# Mutations in a nanobody modeled against the nucleoside diphosphate kinase regulator

The target is the nucleoside diphosphate kinase regulator from Gammaproteobacteria.

Target sequence: MNLEPEIFICETDYDQLNSFLSRQASNQDIHLLMAELDRAEIIPTNEMPDNVVRMYSEVTFTVSTTGKTFSAQLVYPNEVSSRDTISILSPVGSALLGLSVGQSIEWPLSIDRRTLVKIENVNNSHIDK

Starting nanobody, numbered sequentially along the chain: QVQLVESGGGSVQAGGSLRLSCAASGNIRDFYLIGWFRQGPGKEREGVASINNDLGMIYYTDSVKGRFTISQDNAKNTIYLQMNSLKPEDTAMYFCAGTEDEDADELDPDDYAYWGRGTQVTVSS

Modelled complex:
Amino acid sequence: MNLEPEIFICETDYDQLNSFLSRQASNQDIHLLMAELDRAEIIPTNEMPDNVVRMYSEVTFTVSTTGKTFSAQLVYPNEVSSRDTISILSPVGSALLGLSVGQSIEWPLSIDRRTLVKIENVNNSHIDK
Amino acid sequence: QVQLVESGGGSVQAGGSLRLSCAASGNIRDFYLIGWFRQGPGKEREGVASINNDLGMIYYTDSVKGRFTISQDNAKNTIYLQMNSLKPEDTAMYFCAGTEDEDADELDPDDYAYWGRGTQVTVSS
Repeated sequence: MNLEPEIFICETDYDQLNSFLSRQASNQDIHLLMAELDRAEIIPTNEMPDNVVRMYSEVTFTVSTTGKTFSAQLVYPNEVSSRDTISILSPVGSALLGLSVGQSIEWPLSIDRRTLVKIENVNNSHIDK
Repeated sequence: QVQLVESGGGSVQAGGSLRLSCAASGNIRDFYLIGWFRQGPGKEREGVASINNDLGMIYYTDSVKGRFTISQDNAKNTIYLQMNSLKPEDTAMYFCAGTEDEDADELDPDDYAYWGRGTQVTVSS
């Protein structure tokens, strides 16, 4: 029996993400992210732990399907500019939100492919509290 | 078998813009990497821009950063290359390419397995 990891989302991100998602055209990818938002523990923004992935976190993570480790900032799709950014709507980007350092989540990449994403490091020092 | 078909090439004066399109016969999200490559006269094929479909990360070669934008429309099963501020050195045959190989380098043409026939871009002085 596998348990999904507990995820934490600050009120600021929760409000902004819901607004963003309400404007998106229907597609398969937003349903998984919406389900994660529905199960998340919502906490006041000023109470967010420093080791939890937020929007605009700089995240170091490992993807099991490739075995590779990446570092990128989690952003909205219109803010993706380089390999240093990852979209919240990408399969792996959606998987990161709300996880703490050391946590892993199994995430679908496509109908037939799944991966395990593990959080190695989170840097939130640049984000307004 | 997935087929990739480029369009949107043509001739343009330096400083101008073009938008290339690449339509795929199969689902472009099944590629690990999909992107644009080019081969200028007498030159080797080189990577221009690519998208990692698992991560949503975007890669550009240095000479096009800030001038070219790759984008993807999953509903139309199409990727685009918006090329602004074109220079004569951008003159090349432009190819759409994809790979399912998760070990592939993002901009190395030797790591891509699926190729379009190409569309010519010519930039005059």

All structures and binding outcomes described here come from computed models of the complex, not from measurement.

## Step 1: Leu55Phe and Met57Trp

Both mutations lie in the binder's CDR2. Leu55 sits against target Phe61, Phe70, Ile86 and Val92 and makes a backbone hydrogen bond to Ser90, while Met57 touches target Phe70, Arg83 and Ile86. Predicted affinity rises, and the variant becomes the best design so far.

Phe55 keeps the leucine's contacts and also reaches target Val63. Trp57 gives up Ile86 but hydrogen-bonds to the backbone of target Thr85. Elsewhere, binder Ile58 loses its backbone bond to target Arg83, and binder Asp30 and Glu102 gain hydrogen bonds to target Ser110 and Thr65, respectively. The aromatic rings probably cover this hydrophobic patch more fully, though their contributions cannot be separated here.

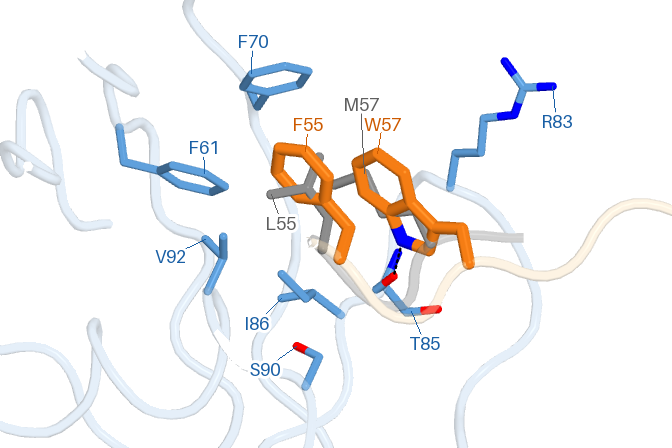
Leu55Phe and Met57Trp near target Phe61, Phe70, Thr85 and Ile86, with old side chains in gray, new ones in orange and target residues in blue. Throughout, dashed lines are the polar contacts of just the one model drawn; the discussion ignores those that don't recur across predictions.

## Step 2: Asp54Ala and Phe55Ser

Binder Asp54, also in CDR2, forms a salt bridge with target Arg113, touches Leu109 and shares a backbone hydrogen bond with Val92. Binder Phe55 occupies the hydrophobic patch. The pair is strongly disfavored by the calculation.

No reliable complex emerges. Removing a charged partner and a large nonpolar ring together probably leaves CDR2 with little grip.

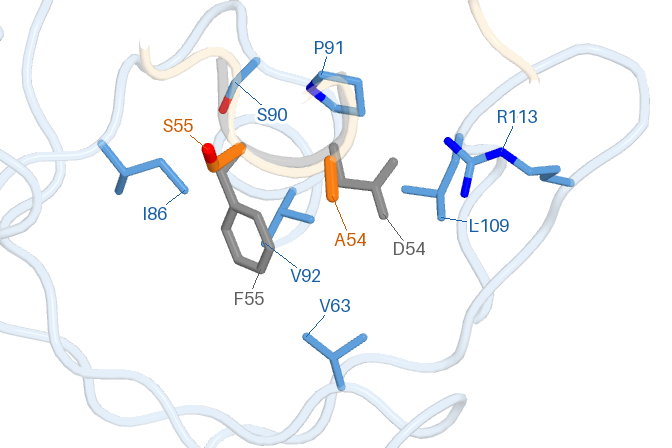
Asp54Ala and Phe55Ser, overlaid on the earlier pose, near target Val63, Ile86, Val92 and Arg113.

## Step 3: Asp54Leu and Tyr59Trp

Binder Asp54 pairs with target Arg113, and Tyr59 of CDR2 rests against target Arg83. With both replaced, predicted affinity is much lower.

Leu54 retains the backbone bond and touches target Val92 and Leu109, but the salt bridge is gone. Trp59 still meets target Arg83. The arginine's loss of a polar partner is a plausible cause, although the tryptophan may contribute.

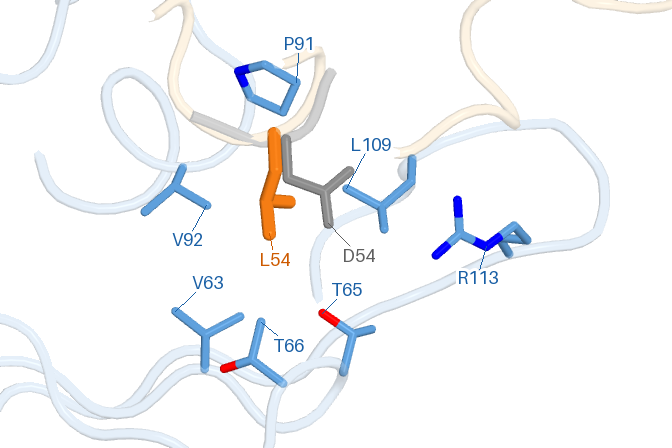
Asp54Leu beside target Val92, Leu109 and Arg113.

## Step 4: Asn27Val and Phe55Trp

Asn27 in the binder's CDR1 only grazes target Ile111, whereas Phe55 is surrounded by the hydrophobic patch. These mutations are predicted to impair binding severely.

The model finds no dependable placement. Tryptophan may be too bulky for the space that phenylalanine fills, but an effect of Val27 cannot be excluded.

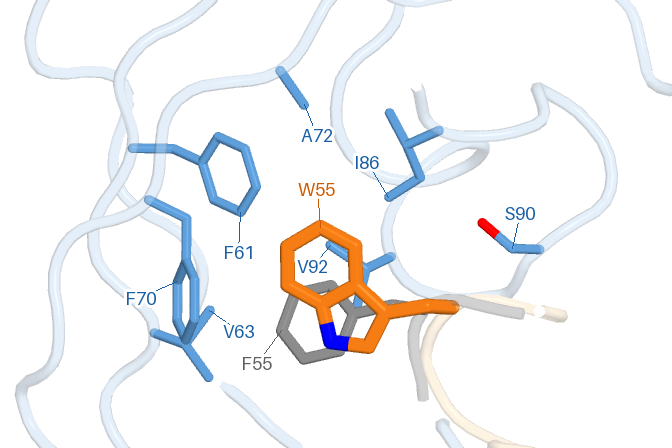
Phe55Trp among target Phe61, Val63, Phe70, Ile86 and Val92.

## Step 5: Asp54Asn and Tyr59Gln

The binder residues replaced are again Asp54, the partner of target Arg113, and Tyr59, which lies against target Arg83. Predicted affinity is essentially unchanged, and the step 1 design remains the best so far.

Asn54 hydrogen-bonds to target Arg113 and preserves the Val92 and Leu109 contacts, while Gln59 merely brushes Arg83. Unless the mutations offset each other, a neutral hydrogen bond can stand in for the salt bridge, and the ring at 59 matters little.

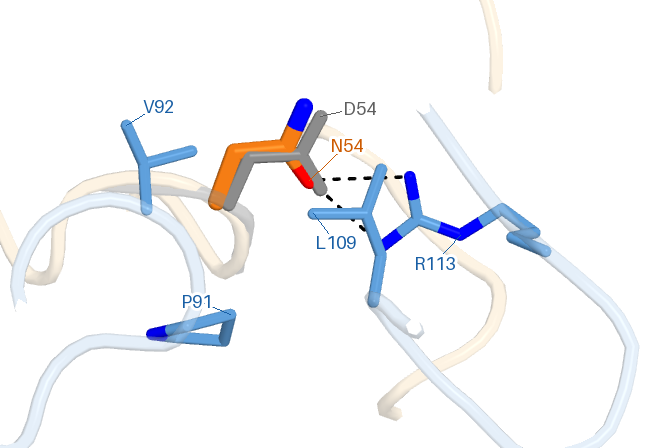
Asp54Asn with target Val92, Leu109 and Arg113.

## Step 6: Phe31Gln and Asp103Tyr

Binder Phe31 in CDR1 has only marginal contact with target Arg113, and Asp103 in CDR3 forms a salt bridge with target Lys68. The variant is far inferior by the score.

Its binding mode is uncertain. Tyrosine cannot supply the charge that paired with the lysine, though Phe31 might also help to shape its own loop.

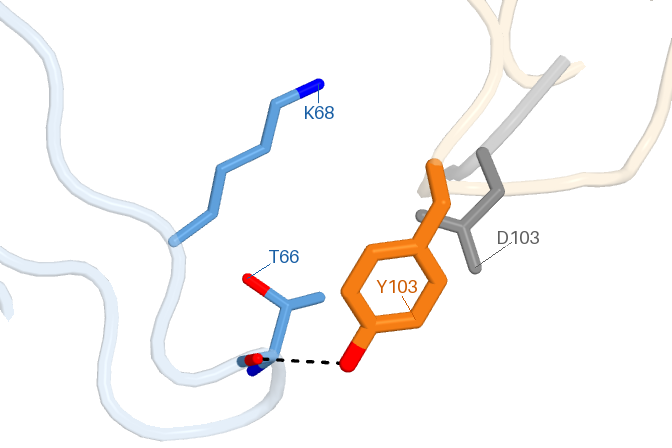
Asp103Tyr near target Thr66 and Lys68.

## Step 7: Glu102Arg

Glu102 in the binder's CDR3 hydrogen-bonds to target Thr65, touches Thr66 and makes a backbone hydrogen bond to Lys68. With arginine here, predicted affinity falls.

Arg102 leans on target Thr65 and brings its positive charge close to target Arg113. The neighboring salt bridge from binder Asp103 to target Lys68 also disappears. Repulsion in this basic region probably disturbs the loop.

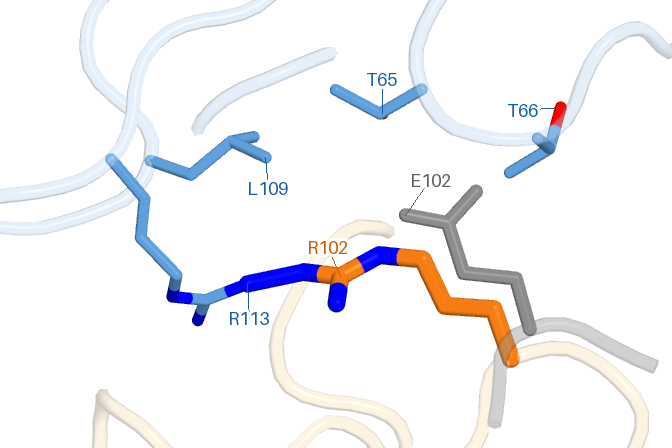
Glu102Arg near target Thr65, Thr66 and Arg113.

## Step 8: Arg29Ser and Asp103Tyr

Arg29 in the binder's CDR1 forms a salt bridge with target Asp29 and a backbone hydrogen bond to target Arg113. Binder Asp103 pairs with target Lys68. The calculation heavily disfavors the combination.

The nanobody shifts, and neither new residue holds a lasting contact. Binder Tyr59 and Glu102 also lose their packing against target Arg83 and Thr66, respectively. The salt bridges may jointly help to fix the binder's orientation.

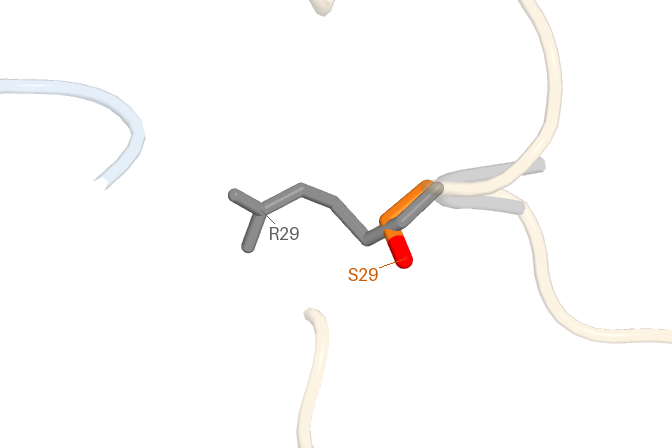
Arg29Ser, with the old binder overlaid on the new pose and no target residue near enough to be drawn.

## Step 9: Asp54Phe

Binder Asp54, which contacts target Val92, Leu109 and Arg113, is now mutated alone. Predicted affinity is lower.

Phe54 keeps the backbone bond to target Val92 and lies against Leu109 and Arg113, but offers the arginine neither a salt bridge nor a hydrogen bond. Together with the leucine and asparagine variants, this suggests that polar pairing is worth more here than added nonpolar surface.

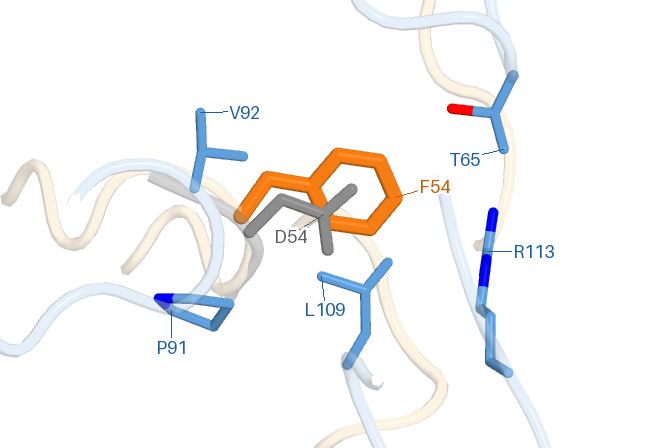
Asp54Phe beside target Val92, Leu109 and Arg113.

## Step 10: Trp57Glu and Asp103Glu

Binder Trp57 lies against target Phe70 and Arg83 and bonds to the Thr85 backbone, while Asp103 pairs with target Lys68. Predicted affinity falls sharply.

No trustworthy pose is obtained. Glu103 conserves the charge, so replacing the indole with an acid beside target Phe70 is the likelier cause, although the longer side chain at 103 could also fit poorly.

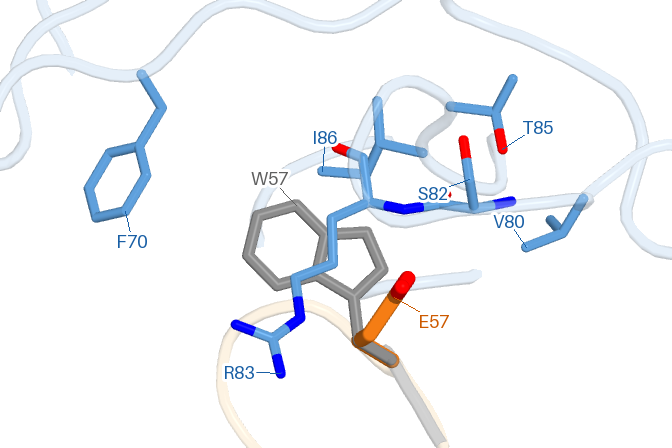
Trp57Glu, overlaid on the earlier pose, near target Phe70, Arg83 and Thr85.

## Step 11: Gly56Tyr and Asp108Lys

Gly56 in the binder's CDR2 just skims target Ser90, and Asp108 in CDR3 has no persistent target contact. The mutations are predicted to improve binding, and both are carried forward in the new best design so far.

Tyr56 spreads over target Leu89, Ser90 and Pro91, where a loop meets a helix. Lys108 makes no stable contact either. The added packing is the apparent explanation, but an indirect effect of the charge reversal remains possible.

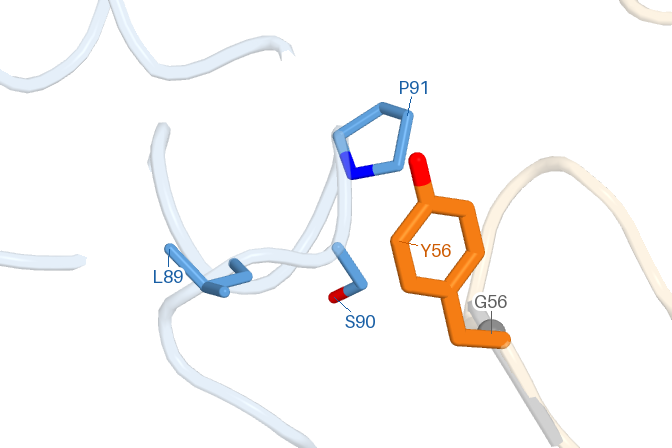
Gly56Tyr against target Leu89, Ser90 and Pro91.

## Step 12: Phe55Ile and Asp103Arg

Binder Phe55 contacts target Phe61, Phe70, Ile86 and Val92, and Asp103 still pairs with target Lys68. Against the step 11 design, the variant is greatly inferior by the score.

The model cannot place it with confidence. Isoleucine may fill the patch poorly, and arginine would face a lysine of like charge. Either could account for the result.

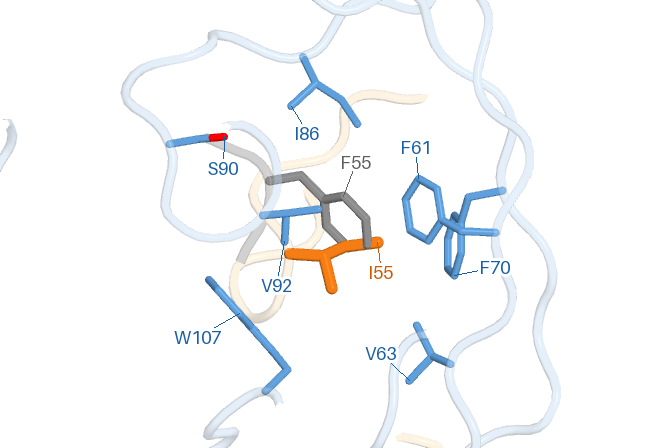
Phe55Ile among target Phe61, Phe70, Ile86 and Val92.

## Step 13: Phe55Leu

This mutation returns binder position 55, in the hydrophobic patch, from phenylalanine to its starting residue. Predicted affinity is far lower.

No well-defined complex results, so the phenylalanine itself appears important in this design. Leucine did occupy the patch in the starting nanobody, and the contacts do not explain so large a drop. Its fit may depend on the residues changed since then.

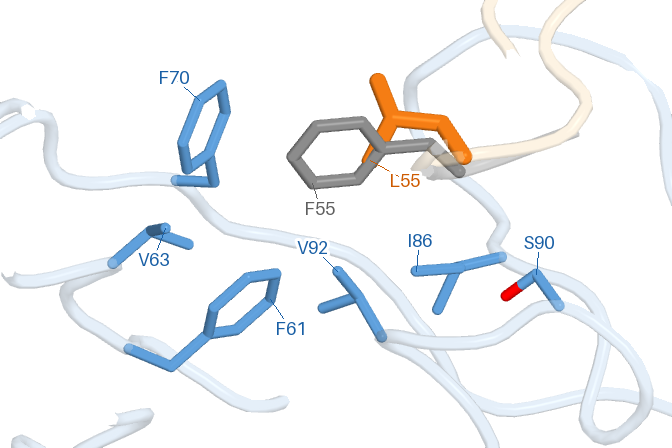
Phe55Leu, overlaid on the earlier pose, near target Phe61, Val63, Phe70 and Ile86.

## Step 14: Tyr56Val

Binder Tyr56 covers target Leu89, Ser90 and Pro91. Valine in its place is predicted to impair binding markedly.

The pose becomes unreliable. Lost packing may be only part of the reason, since earlier designs bound in the model with glycine here. The β-branched valine might also strain the CDR2 backbone.

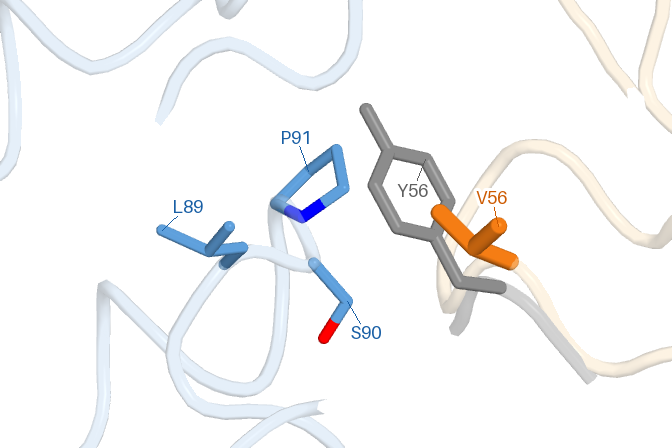
Tyr56Val, overlaid on the earlier pose, near target Leu89, Ser90 and Pro91.

## Step 15: Glu102Thr

In the best design so far, binder Glu102 touches target Thr66 and bonds through its backbone to Lys68. Threonine is favored by the calculation and is carried forward.

Thr102 preserves both interactions, and binder Tyr32 in CDR1 now also meets target Thr66. A negative charge therefore seems unnecessary here. The shorter, neutral side chain may let the loops settle closer, without the repulsion inferred for arginine.

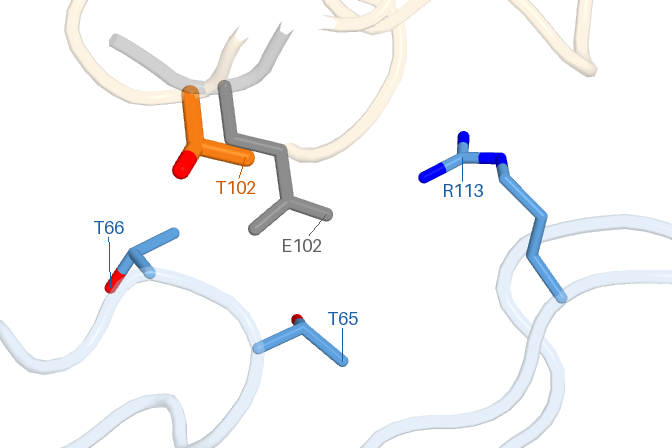
Glu102Thr near target Thr65, Thr66 and Arg113.

## Step 16: Phe31Tyr and Trp57Arg

Binder Phe31 lightly touches target Arg113, and Trp57 contacts target Phe70, Arg83 and the Thr85 backbone. Relative to the step 15 design, predicted affinity falls steeply.

Tyr31 remains peripheral. Arg57 keeps the hydrogen bond to target Thr85 but loses the packing against Phe70 and Arg83, and binder Tyr32 and Tyr59 lose their contacts too. The hydrogen bond alone seems insufficient without nonpolar bulk, although Tyr31 may share responsibility.

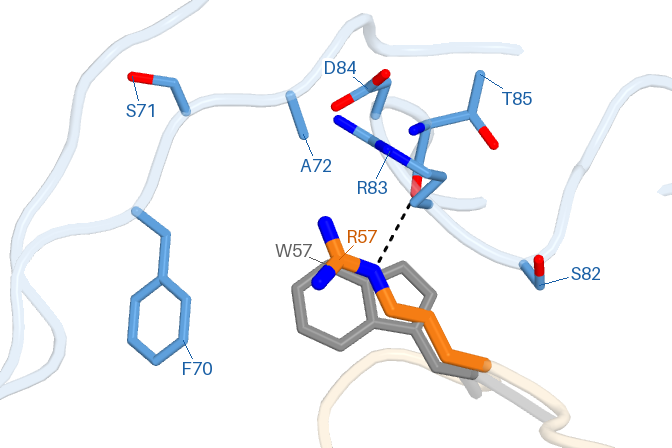
Trp57Arg near target Phe70, Arg83 and Thr85.

## The final design

The best design overall is that of step 15, carrying Leu55Phe, Gly56Tyr, Met57Trp, Glu102Thr and Asp108Lys. Its interface is modeled with confidence, and its predicted affinity is much higher than that of the starting nanobody.

Final sequence: QVQLVESGGGSVQAGGSLRLSCAASGNIRDFYLIGWFRQGPGKEREGVASINNDFYWIYYTDSVKGRFTISQDNAKNTIYLQMNSLKPEDTAMYFCAGTEDTDADELKPDDYAYWGRGTQVTVSS

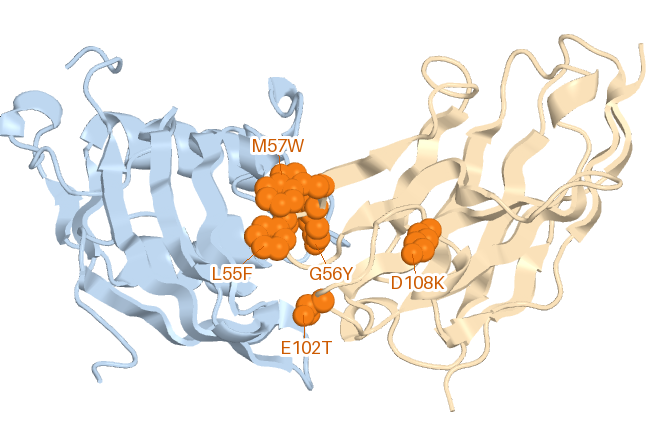
The final complex, with the target in pale blue, the binder in pale orange and side chains that differ from the start as orange spheres.

## What this target wants from a binder

The predictions favor an aromatic CDR2 core. Binder Phe55 fills the patch formed by target Phe61, Val63, Phe70, Ile86 and Val92. Binder Tyr56 covers target Leu89 to Pro91, and Trp57 combines packing against target Phe70 and Arg83 with a hydrogen bond to Thr85.

Around this core, they favor aspartate or asparagine at binder position 54, facing target Arg113, and a small neutral threonine at 102, beside target Thr66. The salt bridges from binder Arg29 to target Asp29 and from binder Asp103 to target Lys68 appear worth keeping, although neither residue is mutated alone. Position 59 seems more tolerant.

The calculations disfavor phenylalanine at binder position 54, a return to leucine at 55, valine at 56 and arginine at 102. On the weaker evidence of paired mutations, they also argue against alanine or leucine at 54, serine, isoleucine or tryptophan at 55, and charged residues at 57.